# A nanobody against a Bacillota glutaredoxin domain protein

The starting design is a 118-residue nanobody that the model cannot place with confidence on its target, a glutaredoxin domain-containing protein from Bacillota. All structures and effects here are computed, not measured.

Target: MKLIMYGTEICPDCVKAKEALMNSKDIELDYRNITDNTATLKEFLSYRDHDELFTQVKEDGRIGIPFFILEDGTKTLEISDFILLDTIEDDNTKNSCSIDGKGHC

Starting nanobody: QVQLQESGGGLVQAGGSLRLSCAASGTDISINYAGWYRQAPGKEREFVATILRRGTTNYADSVKGRFTISRDNAKNTVYLQMNSLKPEDTAVYYCAVWDARDGLRRYWGQGTQVTVSS

Folding the sequences together gives this model.
């Protein structure tokens, strides 16, 4: 499954999400770091400024990351919308990643 | 073996309603990412609606406010309620499921024809 993720290394939820997705055998992750360059940041902002997914994000004064675009073009802010977190939580190194539908950076 | 069977298609007048069903076997709809796609003759298969594992729904702009995706976990079935149908909604409708226990492997149904007459 091809998957686009917008995020940054300074967002703890993005770091956890990226690690989970890179460890999956069936995901081809296209990670786009919005703090790498202004072109990537502008790409993300074009979604954030125009997509209704971000209405609550903007009202709450949040960034809206991690942001995922699934292979079929479906957009979500929640990794648990498409991946089982209990598989991640069985990992003895770090199992406290709780990515819900709300309050990401 | 995952199998998806669509039903509920047919011929309907413009402004009418249909409800499509996608009965699944060999996979658990309650934990899966699922959706509906459609393909009109001579066109590419296009996104219609998805329902995410946690119940959030997404729709193509062309169907927002008219179509509703849902699921019944007890029946292991995904639905597409189609209201205010238009001739441009005429297509073969396909169910899709991404199996969360099988690395998001995608499965397709065989399709059901929807024809909307003017």
């Amino acid at each position: 499954m091809k998957l686009i993720m917008y995020g940054t290394e300074i967002c703890p939820d993005c770091v956890k999400a990226k690690e989970a997705l890179m460890n999956s055998k069936d995901i081809e992750l296209d990670y786009r770091n919005i703090t790498d360059n202004t072109a990537t940041l502008k790409e993300f902002l074009s979604y954030r400024d125009h997509d209704e997914l971000f209405t609550q994000v903007k009202e709450d004064g949040r960034i809206g990351i991690p942001f995922f675009i699934l292979e079929d073009g479906t957009k979500t802010l929640e990794i648990s919308d498409f991946i089982l977190l209990d598989t991640i939580e069985d990992d003895n190194t770090k199992n406290s990643c709780s990515i819900d539908g709300k309050g990401h950076c | 073996q995952v199998q998806l069977q669509e039903s509920g298609g047919g011929l309907v007048q413009a402004g009418g309603s249909l409800r499509l069903s996608c009965a699944a076997s060999g996979t658990d709809i309650s934990i899966n990412y699922a959706g509906w796609y459609r393909q009109a003759p001579g066109k590419e298969r296009e996104f219609v609606a998805t329902i995410l594992r946690r119940g959030t729904t997404n729709y193509a702009d062309s169907v927002k406010g008219r179509f509703t995706i849902s699921r019944d976990n007890a029946k292991n079935t995904v639905y597409l309620q189609m209201n205010s149908l238009k001739p441009e909604d005429t297509a073969v409708y396909y169910c899709a499921v991404w199996d969360a226990r099988d690395g998001l492997r995608r499965y397709w149904g065989q399709g059901t024809q929807v024809t909307v007459s003017s």

Numbering is sequential along each chain rather than by an antibody scheme. Swaps are always in the nanobody, and each design is built on and compared with the current lead, initially the starting sequence.

## 1. Arg106Thr

With Arg106Thr, the current lead is predicted to be roughly matched as a binder. Neither version of this CDR3 position gives a reliable pose, so there are no contacts to interpret. The starting sequence stays.

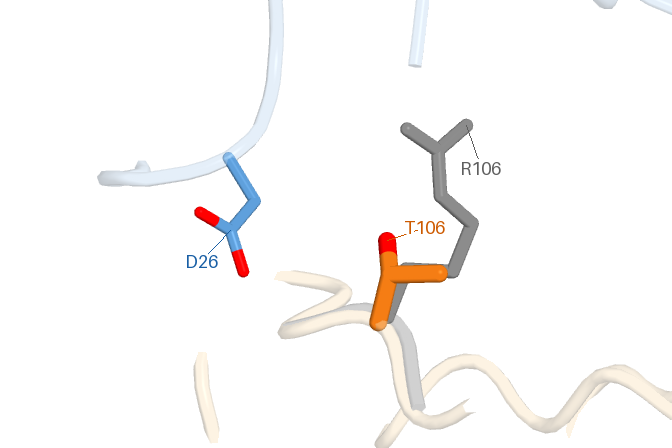
Arg106Thr near target Asp26, with the old binder laid onto the new pose, the old side chain gray, the new one orange and target residues blue. Each close-up shows one of several predicted models, with close polar atoms joined by dashes; some don't hold up in repeat predictions, and the text doesn't count them.

## 2. Ala34Leu + Arg105Lys + Arg106Thr

The predicted effect of Ala34Leu + Arg105Lys + Arg106Thr is favorable, and all three carry forward. A definite pose emerges, with CDR3 Lys105 lying against target Asp26 and the Thr106 backbone hydrogen bonding to it. Leu34, in CDR1, makes no consistent target contact. Since Arg106Thr alone changes little, the gain probably needs at least one of the other swaps.

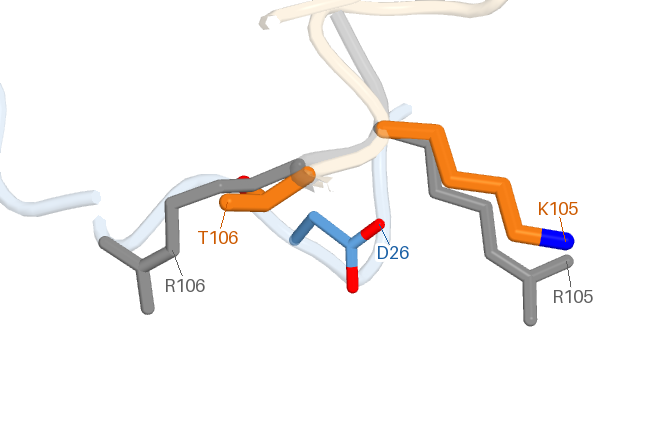
Arg106Thr and Arg105Lys by target Asp26, with the old binder laid onto the new pose.

## 3. Tyr33Val

Once Tyr33Val is in the sequence, predicted affinity is far lower. CDR1 Tyr33 rests on target Met1, Leu70 and Phe82 and hydrogen bonds to target Asp72; with valine, the pose becomes uncertain. Valine presumably lacks both the reach to cover that hydrophobic patch and a hydroxyl for the acid beside it.

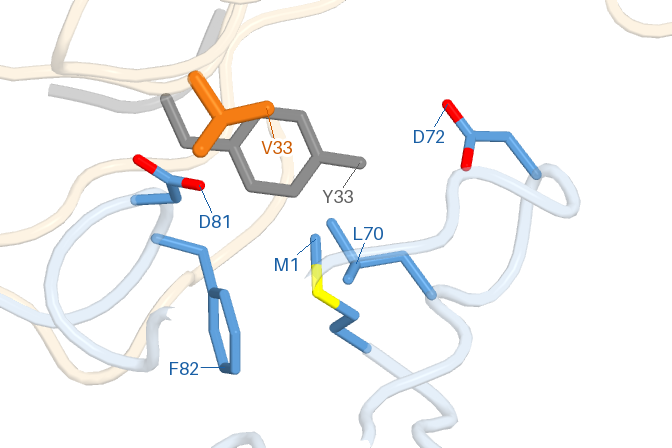
Tyr33Val with target Met1, Leu70, Asp72, Asp81 and Phe82.

## 4. Arg54Thr + Trp98Phe

For Arg54Thr + Trp98Phe, the model's call is favorable, and the pair joins the current lead. CDR2 position 54 trades a salt bridge with target Asp81 for simple packing, while CDR3 Phe98 meets target Met1 as the tryptophan did. Nanobody Leu52 gains contact with target Thr74, and Thr106 loses its bond to target Asp26. Smaller side chains may seat better, but neither swap can be credited separately.

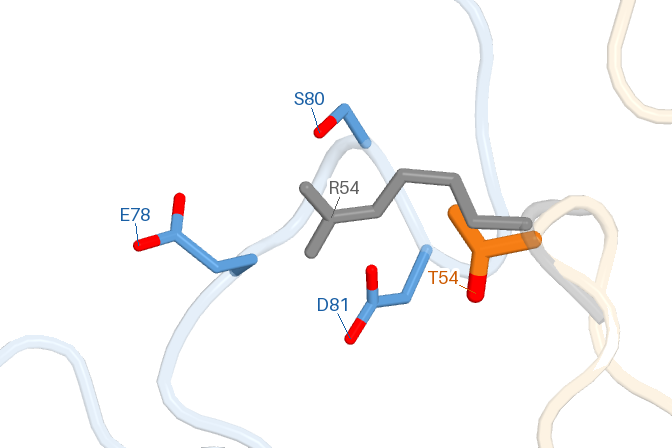
Arg54Thr with target Glu78, Ser80 and Asp81.

## 5. Leu52Lys + Asn58His

Given Leu52Lys + Asn58His, the model expects greatly diminished binding. In CDR2, Leu52 sits against target Thr74 and Asp81, and Asn58 hydrogen bonds to that threonine and the target Asp72 backbone. No dependable pose survives. Lysine may bury a charge and histidine may miss the amide's bonding geometry; either could be responsible.

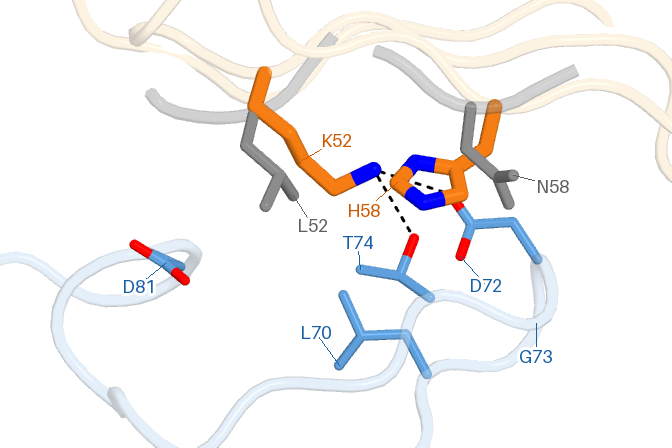
Leu52Lys and Asn58His with target Leu70, Asp72, Thr74 and Asp81.

## 6. Thr50Val

With Thr50Val, the current lead is predicted to be outperformed, so valine is kept. This CDR2 swap replaces a hydroxyl with a methyl, giving up a hydrogen bond to target Asp72 while still touching it. Nanobody Asn58 now bonds to that aspartate's side chain, Thr54 bonds to target Asp81, and Leu52 reaches target Leu70. The loop seems to settle better, more than repaying the lost bond.

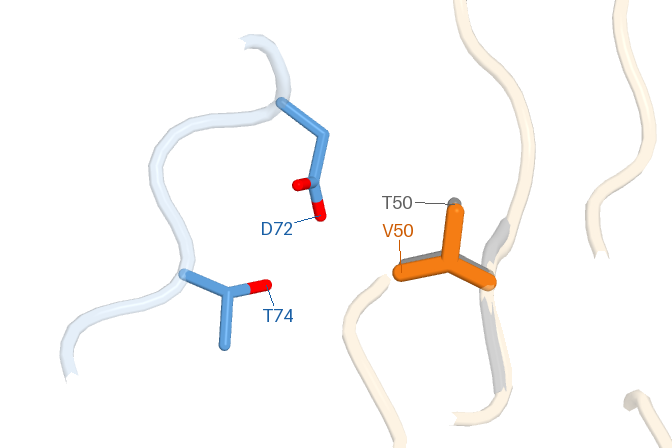
Thr50Val with target Asp72 and Thr74.

## 7. Leu104Arg

The predicted effect of Leu104Arg is strongly unfavorable. CDR3 Leu104 nestles among target Met1, Ile27, Phe82 and Ile83, and with arginine the model no longer settles on a pose. A charged group is probably costly to bury among such nonpolar neighbors.

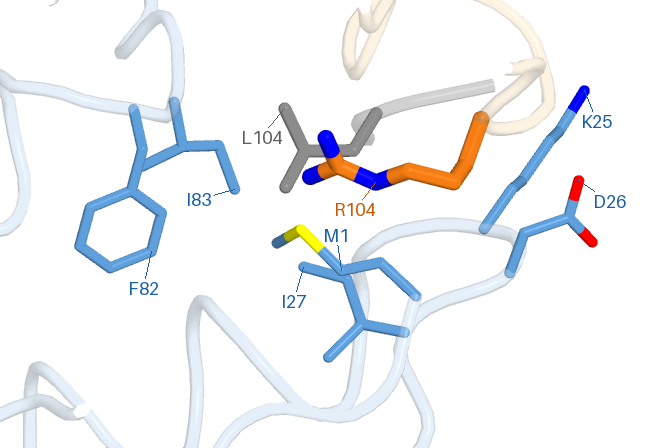
Leu104Arg with target Met1, Ile27, Phe82 and Ile83.

## 8. Phe98Thr

Once Phe98Thr is in place, computed affinity falls sharply and the placement becomes unreliable. Phenylalanine, like tryptophan before it, lies against target Met1. Aromatic rings pair well with methionine, and a small polar threonine probably leaves a gap.

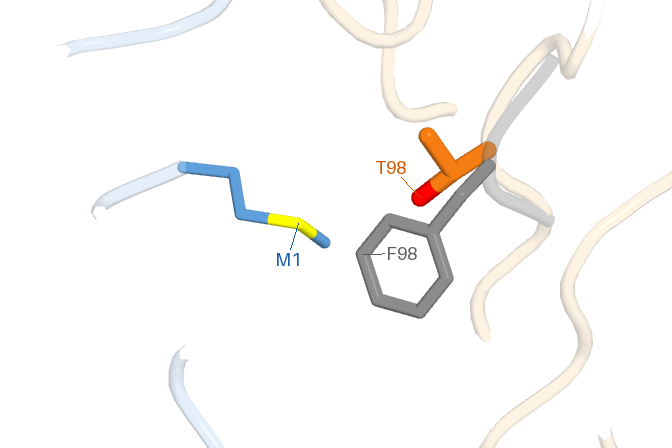
Phe98Thr by target Met1, with the variant laid onto the earlier design's pose.

## 9. Leu52Pro

For Leu52Pro, the prediction is decidedly unfavorable. Leu52 contacts target Leu70 and Asp81, whereas the proline version has no trustworthy pose. Proline shortens the hydrophobic reach and removes a backbone NH, so it may disturb both the packing and the shape of CDR2.

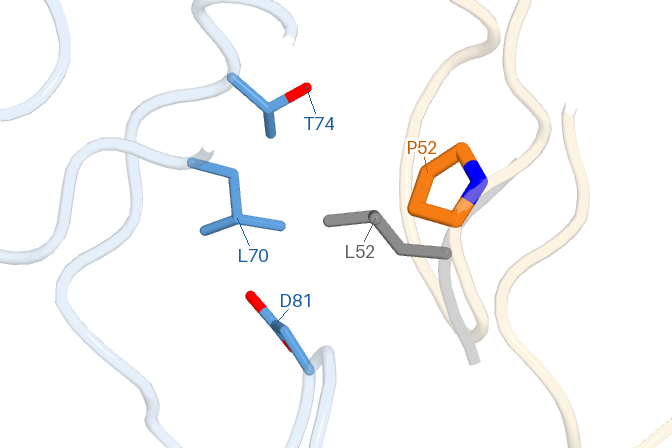
Leu52Pro with target Leu70, Thr74 and Asp81.

## 10. Ile31Phe + Tyr33Lys + Leu52Pro

Given Ile31Phe + Tyr33Lys + Leu52Pro, the model expects much weaker binding and cannot place the nanobody securely. The swaps remove Tyr33 from its hydrophobic patch, take Leu52 off target Leu70, and enlarge CDR1 Ile31, which only grazes target Leu84. Proline alone is already very damaging, so we learn little about the other two.

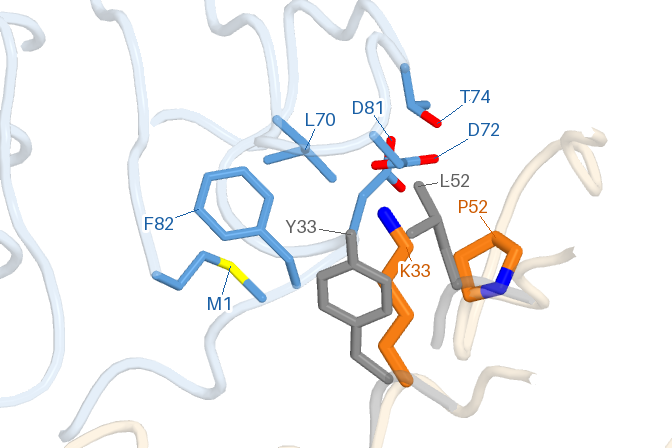
Tyr33Lys and Leu52Pro by target Met1, Leu70, Asp72 and Phe82, with the variant laid onto the earlier design's pose.

## 11. Ile31Phe

With Ile31Phe alone, the current lead is predicted to remain the better binder by far. The ring makes fuller contact with target Leu84 than isoleucine does, but nanobody Leu52 comes off target Leu70. The added bulk may shift the nanobody, though these contacts hardly explain so large a loss.

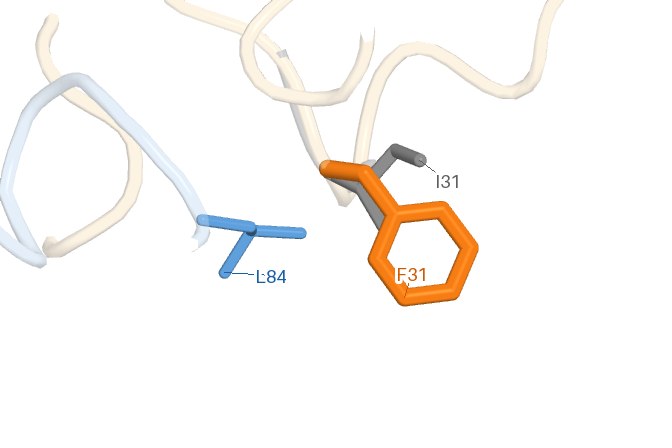
Ile31Phe with target Leu84.

## 12. Thr56Ile

The predicted effect of Thr56Ile is favorable, and this design becomes the current lead. CDR2 Thr56 has no persistent target contact, while isoleucine just brushes target Thr74 and Asp81. A little more nonpolar surface at the rim may help, but such light contact is only a partial explanation.

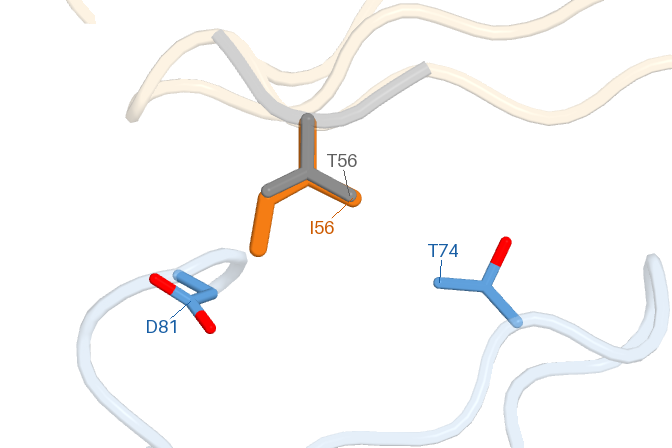
Thr56Ile with target Thr74 and Asp81.

## 13. Thr54Arg + Lys105Arg

Once Thr54Arg + Lys105Arg restores both original arginines, predicted affinity is lower. Arg54 replaces threonine's hydrogen bond to target Asp81 with a salt bridge, touches target Glu78 and bonds to target Ser80. Position 105 stays against target Asp26. The richer contacts don't account for the decline, though ordering and desolvating long charged side chains has a cost.

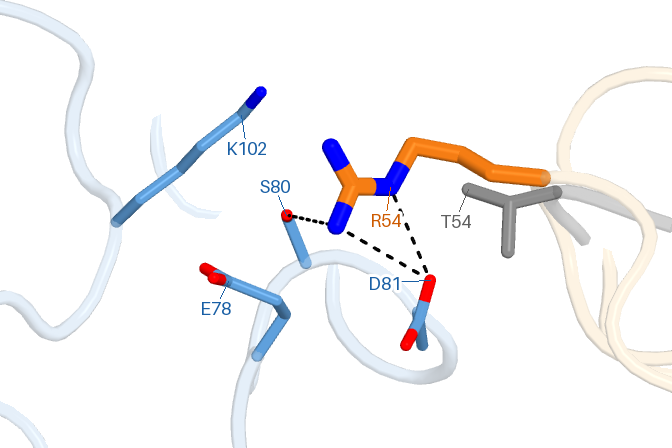
Thr54Arg with target Glu78, Ser80 and Asp81.

## 14. Gly103Gln

For Gly103Gln, the model's call is strongly unfavorable. This CDR3 position keeps its backbone hydrogen bond to target Ser24, and glutamine adds packing against target Asn23 and Ser24. The contacts don't reveal the problem; perhaps the loop needs a backbone conformation that glycine adopts most easily.

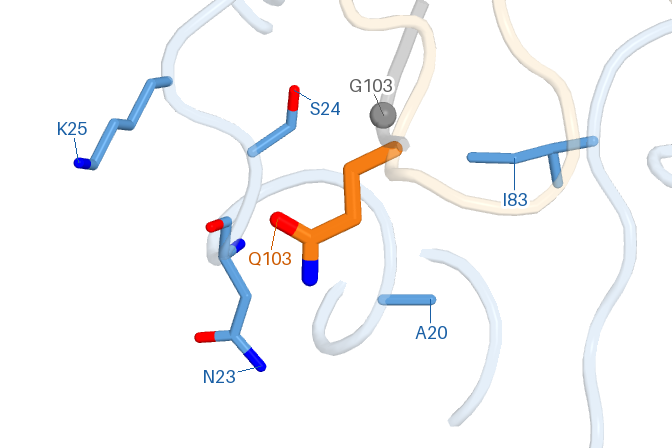
Gly103Gln with target Asn23 and Ser24.

## 15. Ala100Leu

Given Ala100Leu, the model expects greatly reduced binding, with no convincing pose. CDR3 Ala100 touches target Ile83 and forms a backbone-to-backbone hydrogen bond with target Leu84. So close an approach probably leaves little room for a larger side chain, even a hydrophobic one.

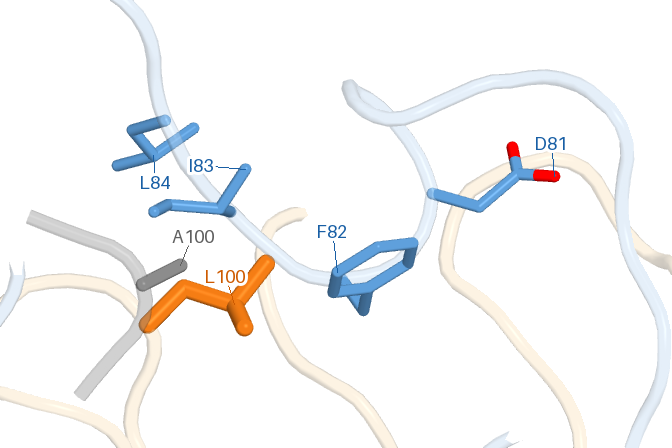
Ala100Leu with target Phe82, Ile83 and Leu84.

## 16. Ala100Gln + Leu104Phe

With Ala100Gln + Leu104Phe, the current lead is predicted to stay far ahead. Gln100 touches target Ile83 and Leu84 and bonds to the latter's backbone, but the backbone-to-backbone pairing is gone. Phe104 gains target Ser24 and loses target Phe82, which nanobody Tyr33 also leaves.

Nanobody Ile31 now presses on target Leu84 as Arg101 lets go, and Gly103 moves its backbone bond from target Ser24 to Asp26. The combined bulk appears to push CDR3 out of its seat, though the swaps cannot be separated.

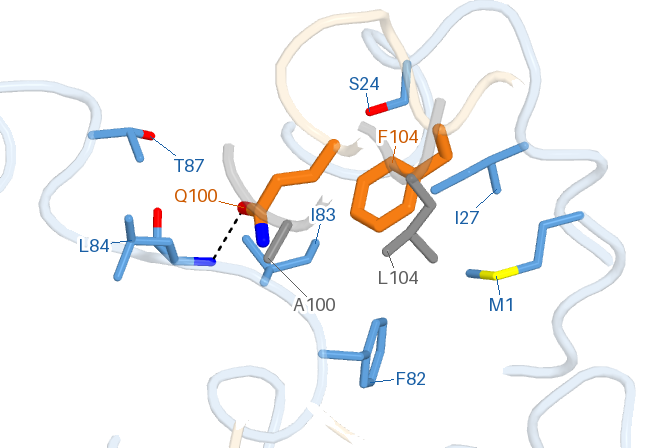
Leu104Phe and Ala100Gln with target Met1, Ser24, Ile27, Phe82, Ile83 and Leu84.

## 17. Thr54Arg + Gly103Arg

The predicted effect of Thr54Arg + Gly103Arg is heavily unfavorable. Arg54 again forms a salt bridge with target Asp81 in place of threonine's hydrogen bond. Arg103 keeps the backbone bond to target Ser24 and adds packing there. The result fits a need for glycine at 103, but Arg54 may share the blame.

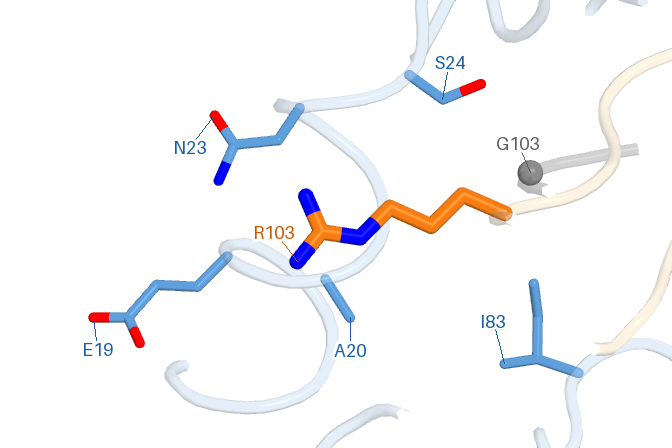
Gly103Arg with target Asn23 and Ser24.

## 18. Leu104Asp

Once Leu104Asp is in the sequence, predicted affinity is far lower and the pose is again unresolved. A short carboxylate replaces the leucine among target Met1, Ile27, Phe82 and Ile83. Since both charges fare badly here, the site most likely needs a nonpolar occupant.

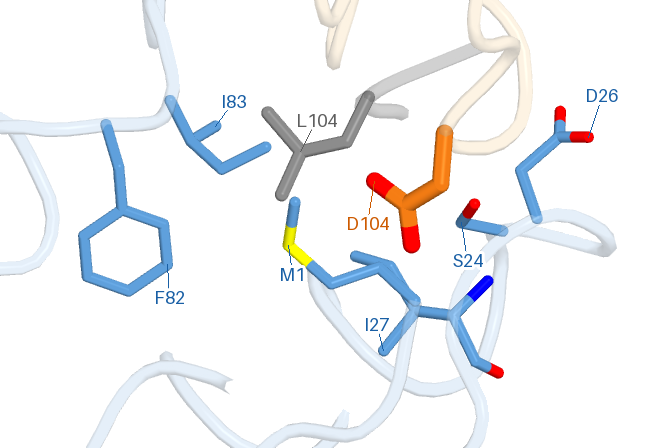
Leu104Asp by target Met1, Ile27, Phe82 and Ile83, with the variant laid onto the earlier design's pose.

## What this target wants

The best overall is design 12, carrying Ala34Leu + Thr50Val + Arg54Thr + Thr56Ile + Trp98Phe + Arg105Lys + Arg106Thr. Its interface is modelled with confidence, and it is predicted to bind far better than the start.

Final nanobody: QVQLQESGGGLVQAGGSLRLSCAASGTDISINYLGWYRQAPGKEREFVAVILRTGITNYADSVKGRFTISRDNAKNTVYLQMNSLKPEDTAVYYCAVFDARDGLKTYWGQGTQVTVSS

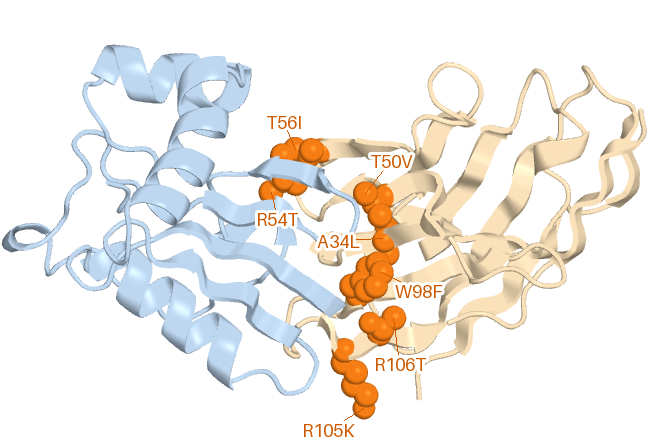
The whole final complex, with the target pale blue, the binder pale orange and side chains that differ from the start as orange spheres.

The predictions favor close hydrophobic cover of target Met1, Ile27, Leu70, Phe82 and Ile83. On the nanobody, that means tyrosine at 33, an aromatic ring at 98, and leucines at 52 and 104. They also favor a compact CDR3, with Ala100 and Gly103 making backbone bonds to target Leu84 and Ser24.

Around target Asp72, Thr74 and Asp81, the preferred design uses neutral hydrogen bonds from nanobody Tyr33, Asn58 and Thr54, with nonpolar Val50 and Ile56 alongside. Nanobody Lys105 lies against target Asp26. Framework Phe47, CDR2 Arg53 and CDR3 Arg101 also make contact, Arg53 along the target stretch from Ser80 to Leu84, but their side-chain preferences are untested.

The predictions argue against charge at nanobody position 104, small side chains at 33 or 98, proline at 52, and added bulk at 31, 100 or 103. Even beside the target's acidic residues, extra salt bridges are no guarantee of better predicted binding.